# Nanobody mutations against a peptidase C39-like domain

The target was a peptidase C39-like domain-containing protein from Pseudomonadota.

Target sequence: MRYDVPLIAQTTGMGCWAASIAMILGWKNQASFDPSLIAANPGGTNYVPSLTNGLDPNDRYILQRNGFAVEEPACYTPSAITALVDHYGPLWLAGLVPLSGVAHPVPHIRVVTGFEGGQVYINDPWPVHSGSRYTRSFQTIFVGQMETLGATELSQPAPIYLAHLATSSAFG

Starting nanobody, numbered sequentially like the target: EVKLVESGGGLVQPGGSLRLSCAASGSLSDFFSVGWYRQTPGKQRDLVADIAAFSYIVYGDSVKGRFTISRDNTKNTVYLQMNSLKPEDTAVYYCYGFSDDQKKYWGQGTQVTVSS

Predicted structure:
């Protein structure tokens, strides 16, 4: 399944989380969203996320307040990702990602806009003010980047790797 | 224009400690990542430590467990605490920054010499 998700670039170096939420909300609501509106209404008990401070990777409140469900950490199979994308739509995905111009891979959030034919379709809020679209293999995105981030956070409570809009069985 | 200025280098005995500081003339919050590289004569600059988005920290293999990077955004300063220093740590240490608008900034360097 592949979705037509609007590309929304991050406006600061710490803004990938907000831009990725805005892309998925924009897709759902058929509207343009401003990442600063996402950051202007923060949640969390231990950290106030912002476009300059970023998101606490262990604090789920801002995602849940925007109607997202957070999946449990796992080594997902291609069939599991297919099921998630087909049922819930685009995915908010964390990974250890090599960004253009950055000396080493960093924790970064992007939007999975589709998965079909072994190809993962990505809207990336990086670079700042530009964003980018690309495709990569399942192995690169989920094994090489998402699972690698999970391995670097082995002692962390409840890390957030993957989220999507929540769907009730009563509505579809 | 943002400038990075290192301080805290000097001569120290093996097993000793030093703390390097890097003061930024602008706001550290405008940097995607900040960190430290070092260079010995005739070699390329090697990554020592970097602190990037979401306080993500990377260390060079030879310093892991001995060096600690930190940042204080209220003082616009990046620190490198160097413990258990070895003669192999002798180098010029450079502060490095990569801004949100993707510009690269280098300090002038500070000499660290570890010898008896």
């Amino acid at each position: 399944m592949r979705y037509d998700v609007p590309l929304i670039a991050q406006t600061t170096g710490m803004g990938c989380w907000a831009a990725s939420i805005a892309m998925i909300l924009g897709w759902k609501n058929q509207a343009s969203f401003d990442p600063s509106l996402i950051a202007a209404n923060p949640g969390g008990t231990n950290y106030v996320p912002s476009l300059t401070n970023g998101l606490d990777p262990n604090d789920r409140y801002i995602l849940q307040r925007n109607g997202f469900a957070v999946e449990e950490p796992a080594c997902y199979t291609p069939s599991a990702i297919t099921a998630l994308v087909d049922h819930y739509g685009p995915l908010w995905l964390a990974g250890l990602v090599p960004l253009s111009g950055v000396a080493h891979p960093v924790p970064h959030i992007r939007v999975v806009t589709g998965f079909e034919g072994g190809q993962v379709y990505i809207n990336d809020p990086w670079p700042v003010h530009s964003g980018s679209r690309y495709t990569r293999s399942f192995q690169t995105i989920f094994v090489g980047q998402m699972e690698t981030l999970g391995a670097t956070e082995l002692s962390q409570p409840a890390p957030i790797y993957l989220a999507h809009l929540a769907t009730s069985s009563a509505f579809g | 224009e943002v400038k990075l200025v290192e301080s805290g280098g000097g001569l120290v005995q093996p097993g000793g400690s030093l703390r390097l500081s890097c003061a930024a003339s602008g706001s550290l919050s405008d940097f995607f990542s900040v960190g430290w590289y070092r260079q010995t004569p005739g070699k390329q600059r090697d990554l020592v430590a970097d602190i990037a988005a979401f306080s993500y920290i990377v260390y060079g293999d030879s310093v892991k467990g001995r060096f600690t990077i930190s940042r204080d955004n209220t003082k616009n300063t990046v620190y490198l605490q160097m413990n258990s220093l070895k003669p192999e740590d002798t180098a010029v240490y450079y502060c490095y920054g990569f801004s949100d608008d993707q510009k690269k900034y280098w300090g002038q360097g500070t000499q660290v010499t570890v010898s008896s």

All structures and binding outcomes here came from computation, and none was measured.

## Contacts around target W126 and V102

Round 1 tried Q102->F in the binder's CDR3, and the predicted effect on binding was strongly detrimental. Q102 had rested against target W126. With phenylalanine there, the complex could not be modelled reliably, so the cause was unclear and the starting design remained the baseline.

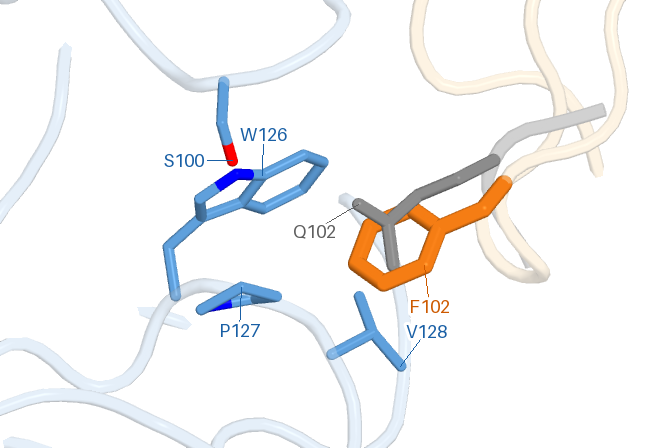
Q102->F near target S100, W126, P127 and V128, with the old side chain gray, the new one orange and the target blue. The close-ups each come from a single predicted structure, whose polar contacts are dashed; some don't hold up in repeat predictions, and the text doesn't count them.

With F32->S in round 2, the complex was predicted to be far less stable. F32, in CDR1, had nestled among target G13, L99, V102, V106 and W126. The serine variant had no dependable binding geometry, probably because a small polar side chain could not fill that greasy space.

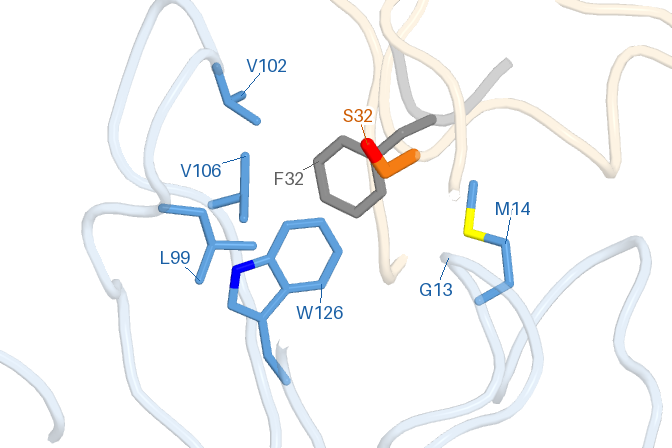
F32->S among target G13, M14, L99, V102, V106 and W126.

In round 3, the modelled interaction benefited from F98->L. The CDR3 phenylalanine had touched target G101, V102 and W126, whereas leucine kept only V102, and binder F32 lost target L99. Those losses did not explain the gain, though a smaller hydrophobic side chain may have fitted more comfortably. This became the baseline.

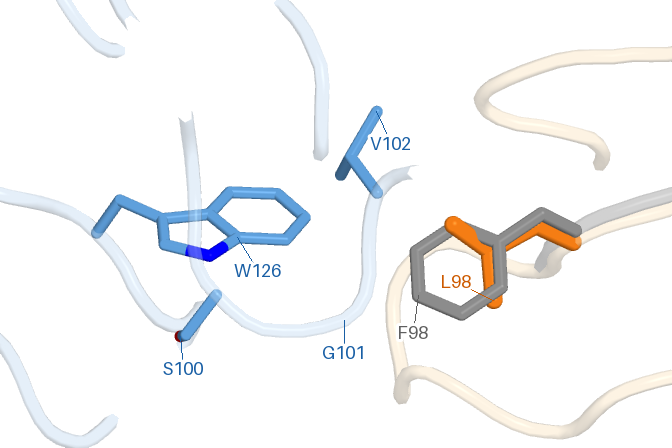
F98->L beside target S100, G101, V102 and W126.

Round 4 tested L98->P, and in silico affinity fell far below the baseline. Proline still met target V102, but the binder shifted. Its S29 formed backbone hydrogen bonds with target G13 and M14, and its F32 traded target V102 for L99. Binder F54 left target G54, and binder D100 lost its hydrogen bond to target G13. Proline's constrained backbone plausibly distorted the base of CDR3.

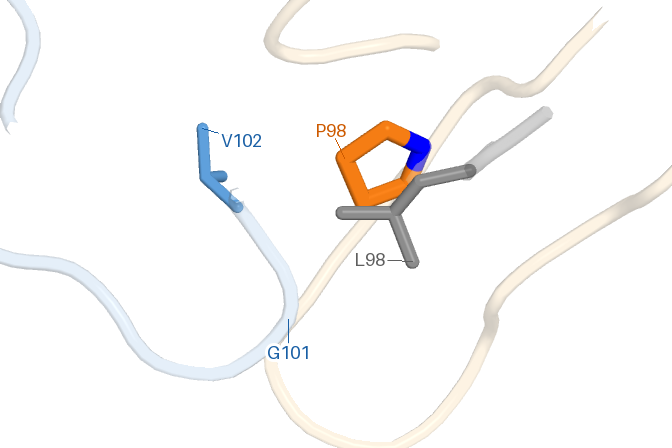
L98->P next to target G101 and V102.

## CDR2 and the neighboring loops

D50->N, in round 5, was expected to weaken the complex greatly. The CDR2 aspartate had both hydrogen-bonded to target H104 and lain against it. Asparagine kept the bond but lost the snug fit, and binder F54 again left target G54. The two side chains are similar in size, so the histidine may have preferred a negatively charged partner.

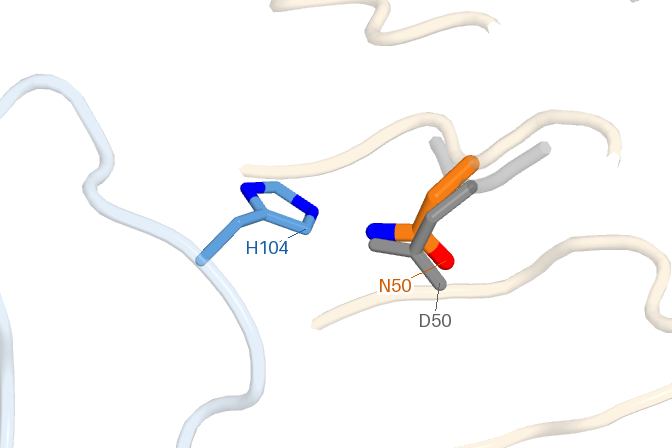
D50->N at target H104.

Round 6 added F31->L + F54->N, which made little difference to predicted binding. Binder position 31, in CDR1, had no persistent target contact either way. In CDR2, F54 had touched target C16, G54 and P107, while N54 met target M14 and L51. Binder F32 also gained target M14, and binder Q102 hydrogen-bonded to the target G101 backbone. Gains and losses may have cancelled, and the pair was not kept.

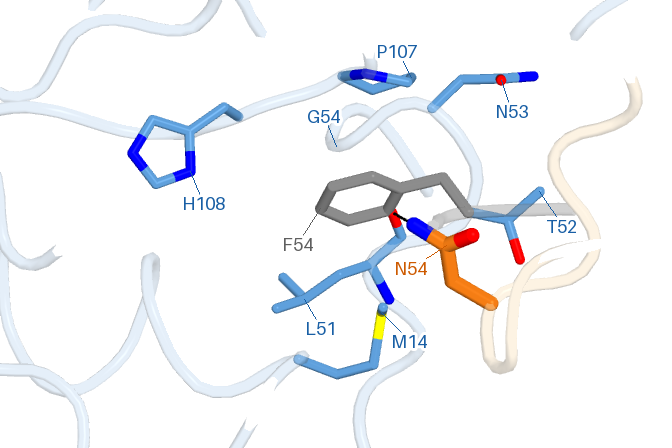
F54->N with target M14, L51, T52, N53, G54, P107 and H108.

The computed effect of D100->Y in round 7 was severely detrimental. This CDR3 aspartate had sat against target T12 and G13, hydrogen-bonding to the G13 backbone. The tyrosine variant could not be placed with any certainty. A short carboxylate suits an exposed backbone NH, and a bulky ring likely could not substitute.

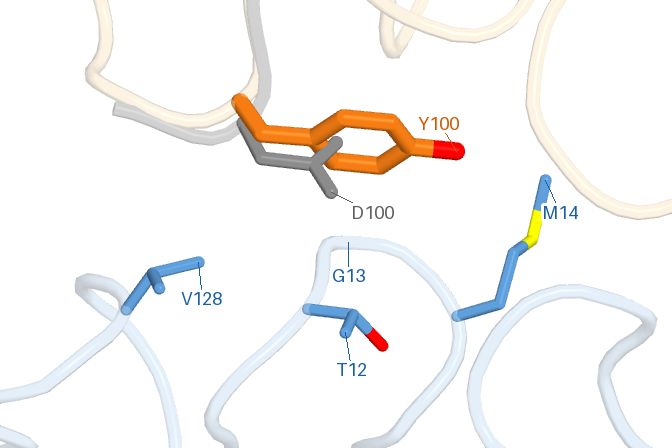
D100->Y near target T12, G13, M14 and V128.

With V58->Y + Q102->R in round 8, the complex was modelled as more stable. In CDR2, Y58 lay against target H104 as valine had, but offered a broader surface. R102 kept target W126, reached P127 and hydrogen-bonded to S100, as suits a long side chain with a polar tip. Both entered the baseline, although neither could be credited alone.

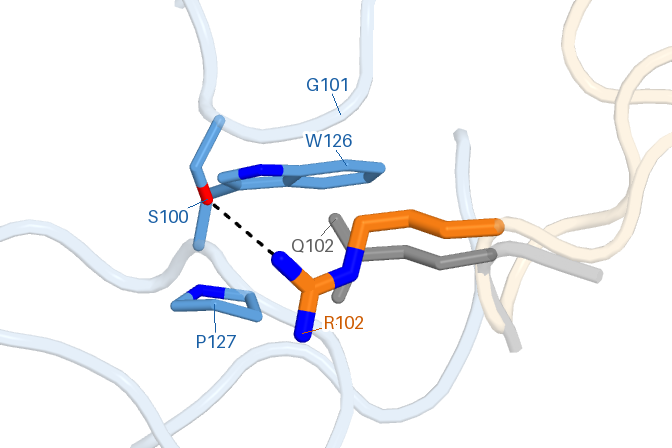
Q102->R with target S100, G101, W126 and P127.

In round 9, the predicted interaction suffered badly from F54->W + Y58->S. Binder F54 had been touching target M14 and P107, and tryptophan kept M14 while exchanging P107 for C16 and L55. Binder S58 only grazed target H104, which tyrosine had covered. Extra bulk at 54, lost cover at 58, or both could have been responsible.

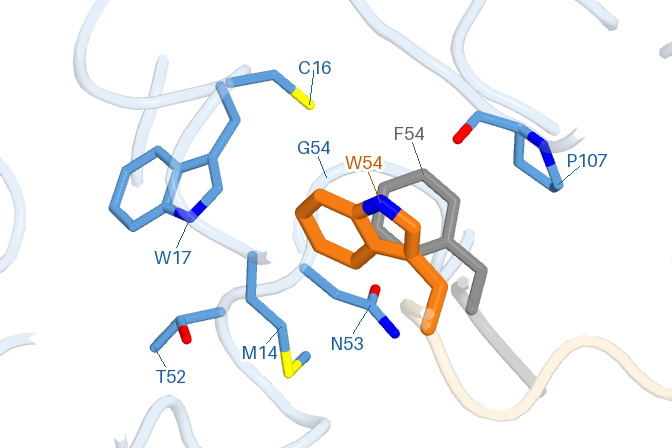
F54->W among target M14, C16, W17, T52, N53, G54 and P107.

## Around target T12, G13 and M14

Round 10 revisited D100->Y on the updated baseline, and computed affinity again dropped sharply. Aspartate had still been touching target T12 and bonding to the G13 backbone, and tyrosine again gave no trustworthy complex. The round 8 mutations had apparently not made that contact dispensable.

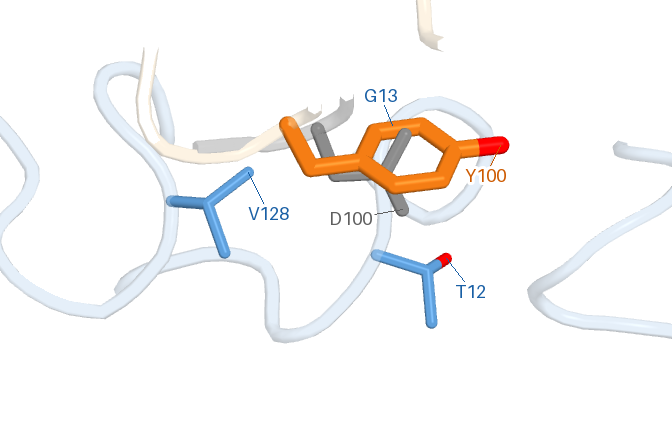
D100->Y beside target T12, G13 and V128.

A53->G, in round 11, was expected to leave the complex about as stable as before. The CDR2 alanine had only brushed target M14, V106 and P107, and glycine brushed M14 alone. The methyl group seemed to contribute little, and the baseline kept alanine.

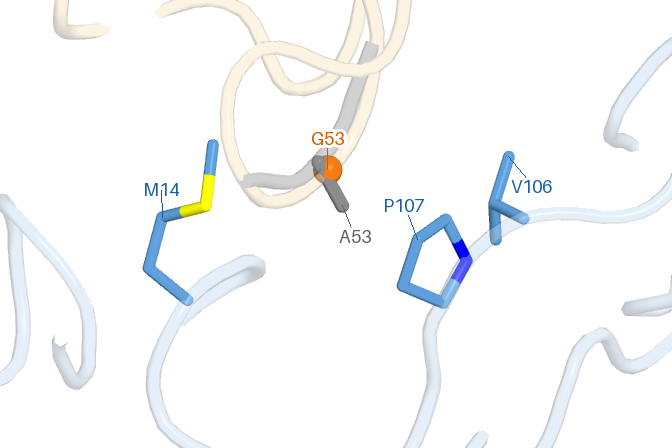
A53->G near target M14, V106 and P107.

Round 12 added F54->N alone, and predicted binding became tighter. Asparagine kept phenylalanine's contact with target M14 but gave up P107. Binder F32 gained target M14, as in round 6, while binder Y56 lost target L96 and H104. Less bulk may have let the binder settle against M14, though the contacts did not establish that. The neutral result in round 6 had involved both F31->L and an earlier baseline, so either could account for the difference. N54 was carried forward.

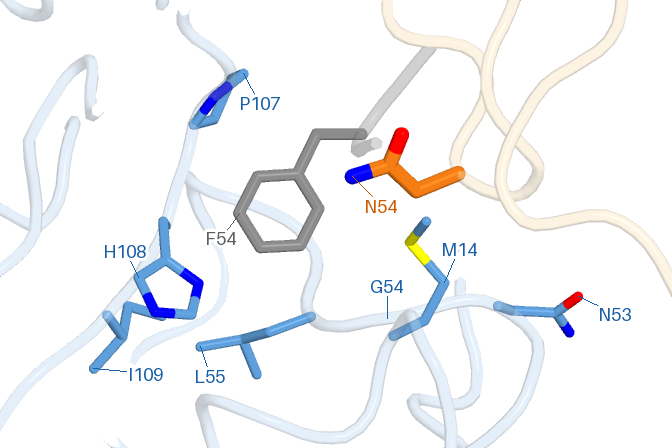
F54->N with target M14, N53, G54, L55, P107, H108 and I109.

## The CDR3 tip and the target's W126 loop

In round 13, the modelled effect of D101->W was strongly detrimental. Binder D101 had only skimmed target V128 and H129, and with tryptophan no reliable arrangement emerged. The large ring may have crowded the target loop or disturbed CDR3.

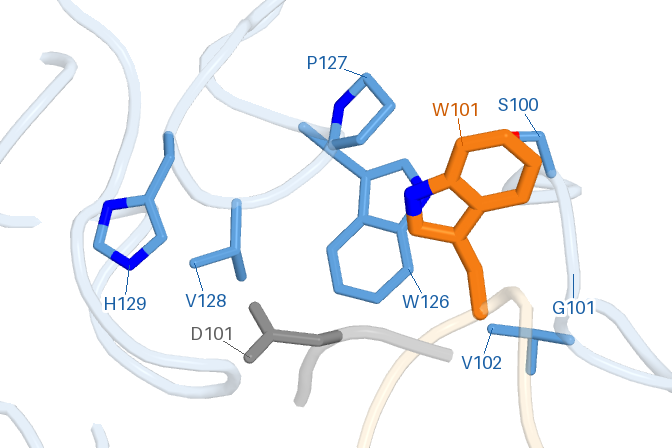
D101->W laid onto the earlier design's pose, near target S100 to V102 and W126 to H129.

With D101->S in round 14, the complex was predicted to be about as stable as the baseline. Serine lost even the faint contact with target V128 and H129, suggesting that tryptophan's problem had been bulk rather than lost charge. The baseline retained D101.

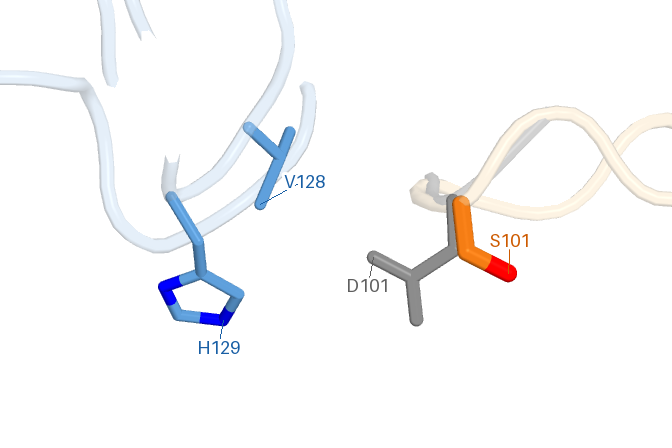
D101->S near target V128 and H129.

In round 15, the computed interaction suffered heavily from R102->Y. Like arginine, tyrosine lay against target G101, W126 and P127, but it hydrogen-bonded to W126 instead of S100. Together with round 1, this suggested that the site preferred a flexible polar side chain to a rigid ring. Arginine stayed.

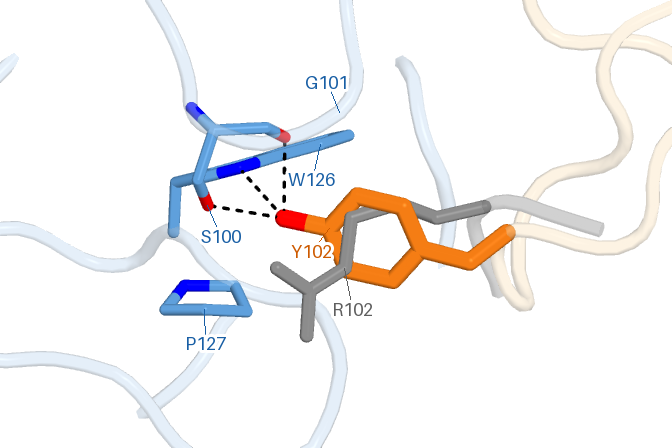
R102->Y with target S100, G101, W126 and P127.

## What the target wanted

The best design came from round 12 and carried F54->N + V58->Y + F98->L + Q102->R. It was predicted to bind far better than the start, with a confidently modelled interface.

Final sequence: EVKLVESGGGLVQPGGSLRLSCAASGSLSDFFSVGWYRQTPGKQRDLVADIAANSYIYYGDSVKGRFTISRDNTKNTVYLQMNSLKPEDTAVYYCYGLSDDRKKYWGQGTQVTVSS

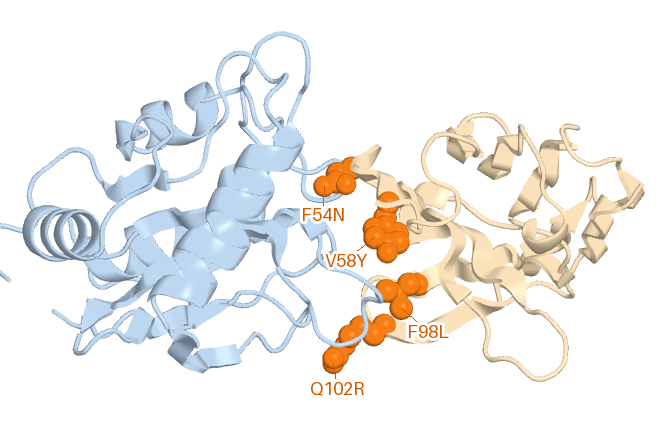
The final complex, with the target pale blue, the binder pale orange and side chains that differ from the start as orange spheres.

The predictions favored a large hydrophobic residue at binder position 32, where phenylalanine met target G13, M14, V102, V106 and W126, and leucine at 98 against target V102. They favored aspartate at binder 50 for target H104 and at 100 for the target G13 backbone. Binder Y58 and framework L47 also flanked H104, while binder Y56 covered target V106 and P107, though 47 and 56 were never varied.

Asparagine was preferred at binder 54 beside target M14, at least in the later baseline. Arginine at binder 102, introduced together with Y58, linked target S100 to the W126 loop. Binder positions 53 and 101 tolerated smaller residues without predicted gain. The changes to avoid were serine at 32, asparagine at 50, proline at 98, the F54->W + Y58->S pair, and aromatic rings at binder positions 100 to 102.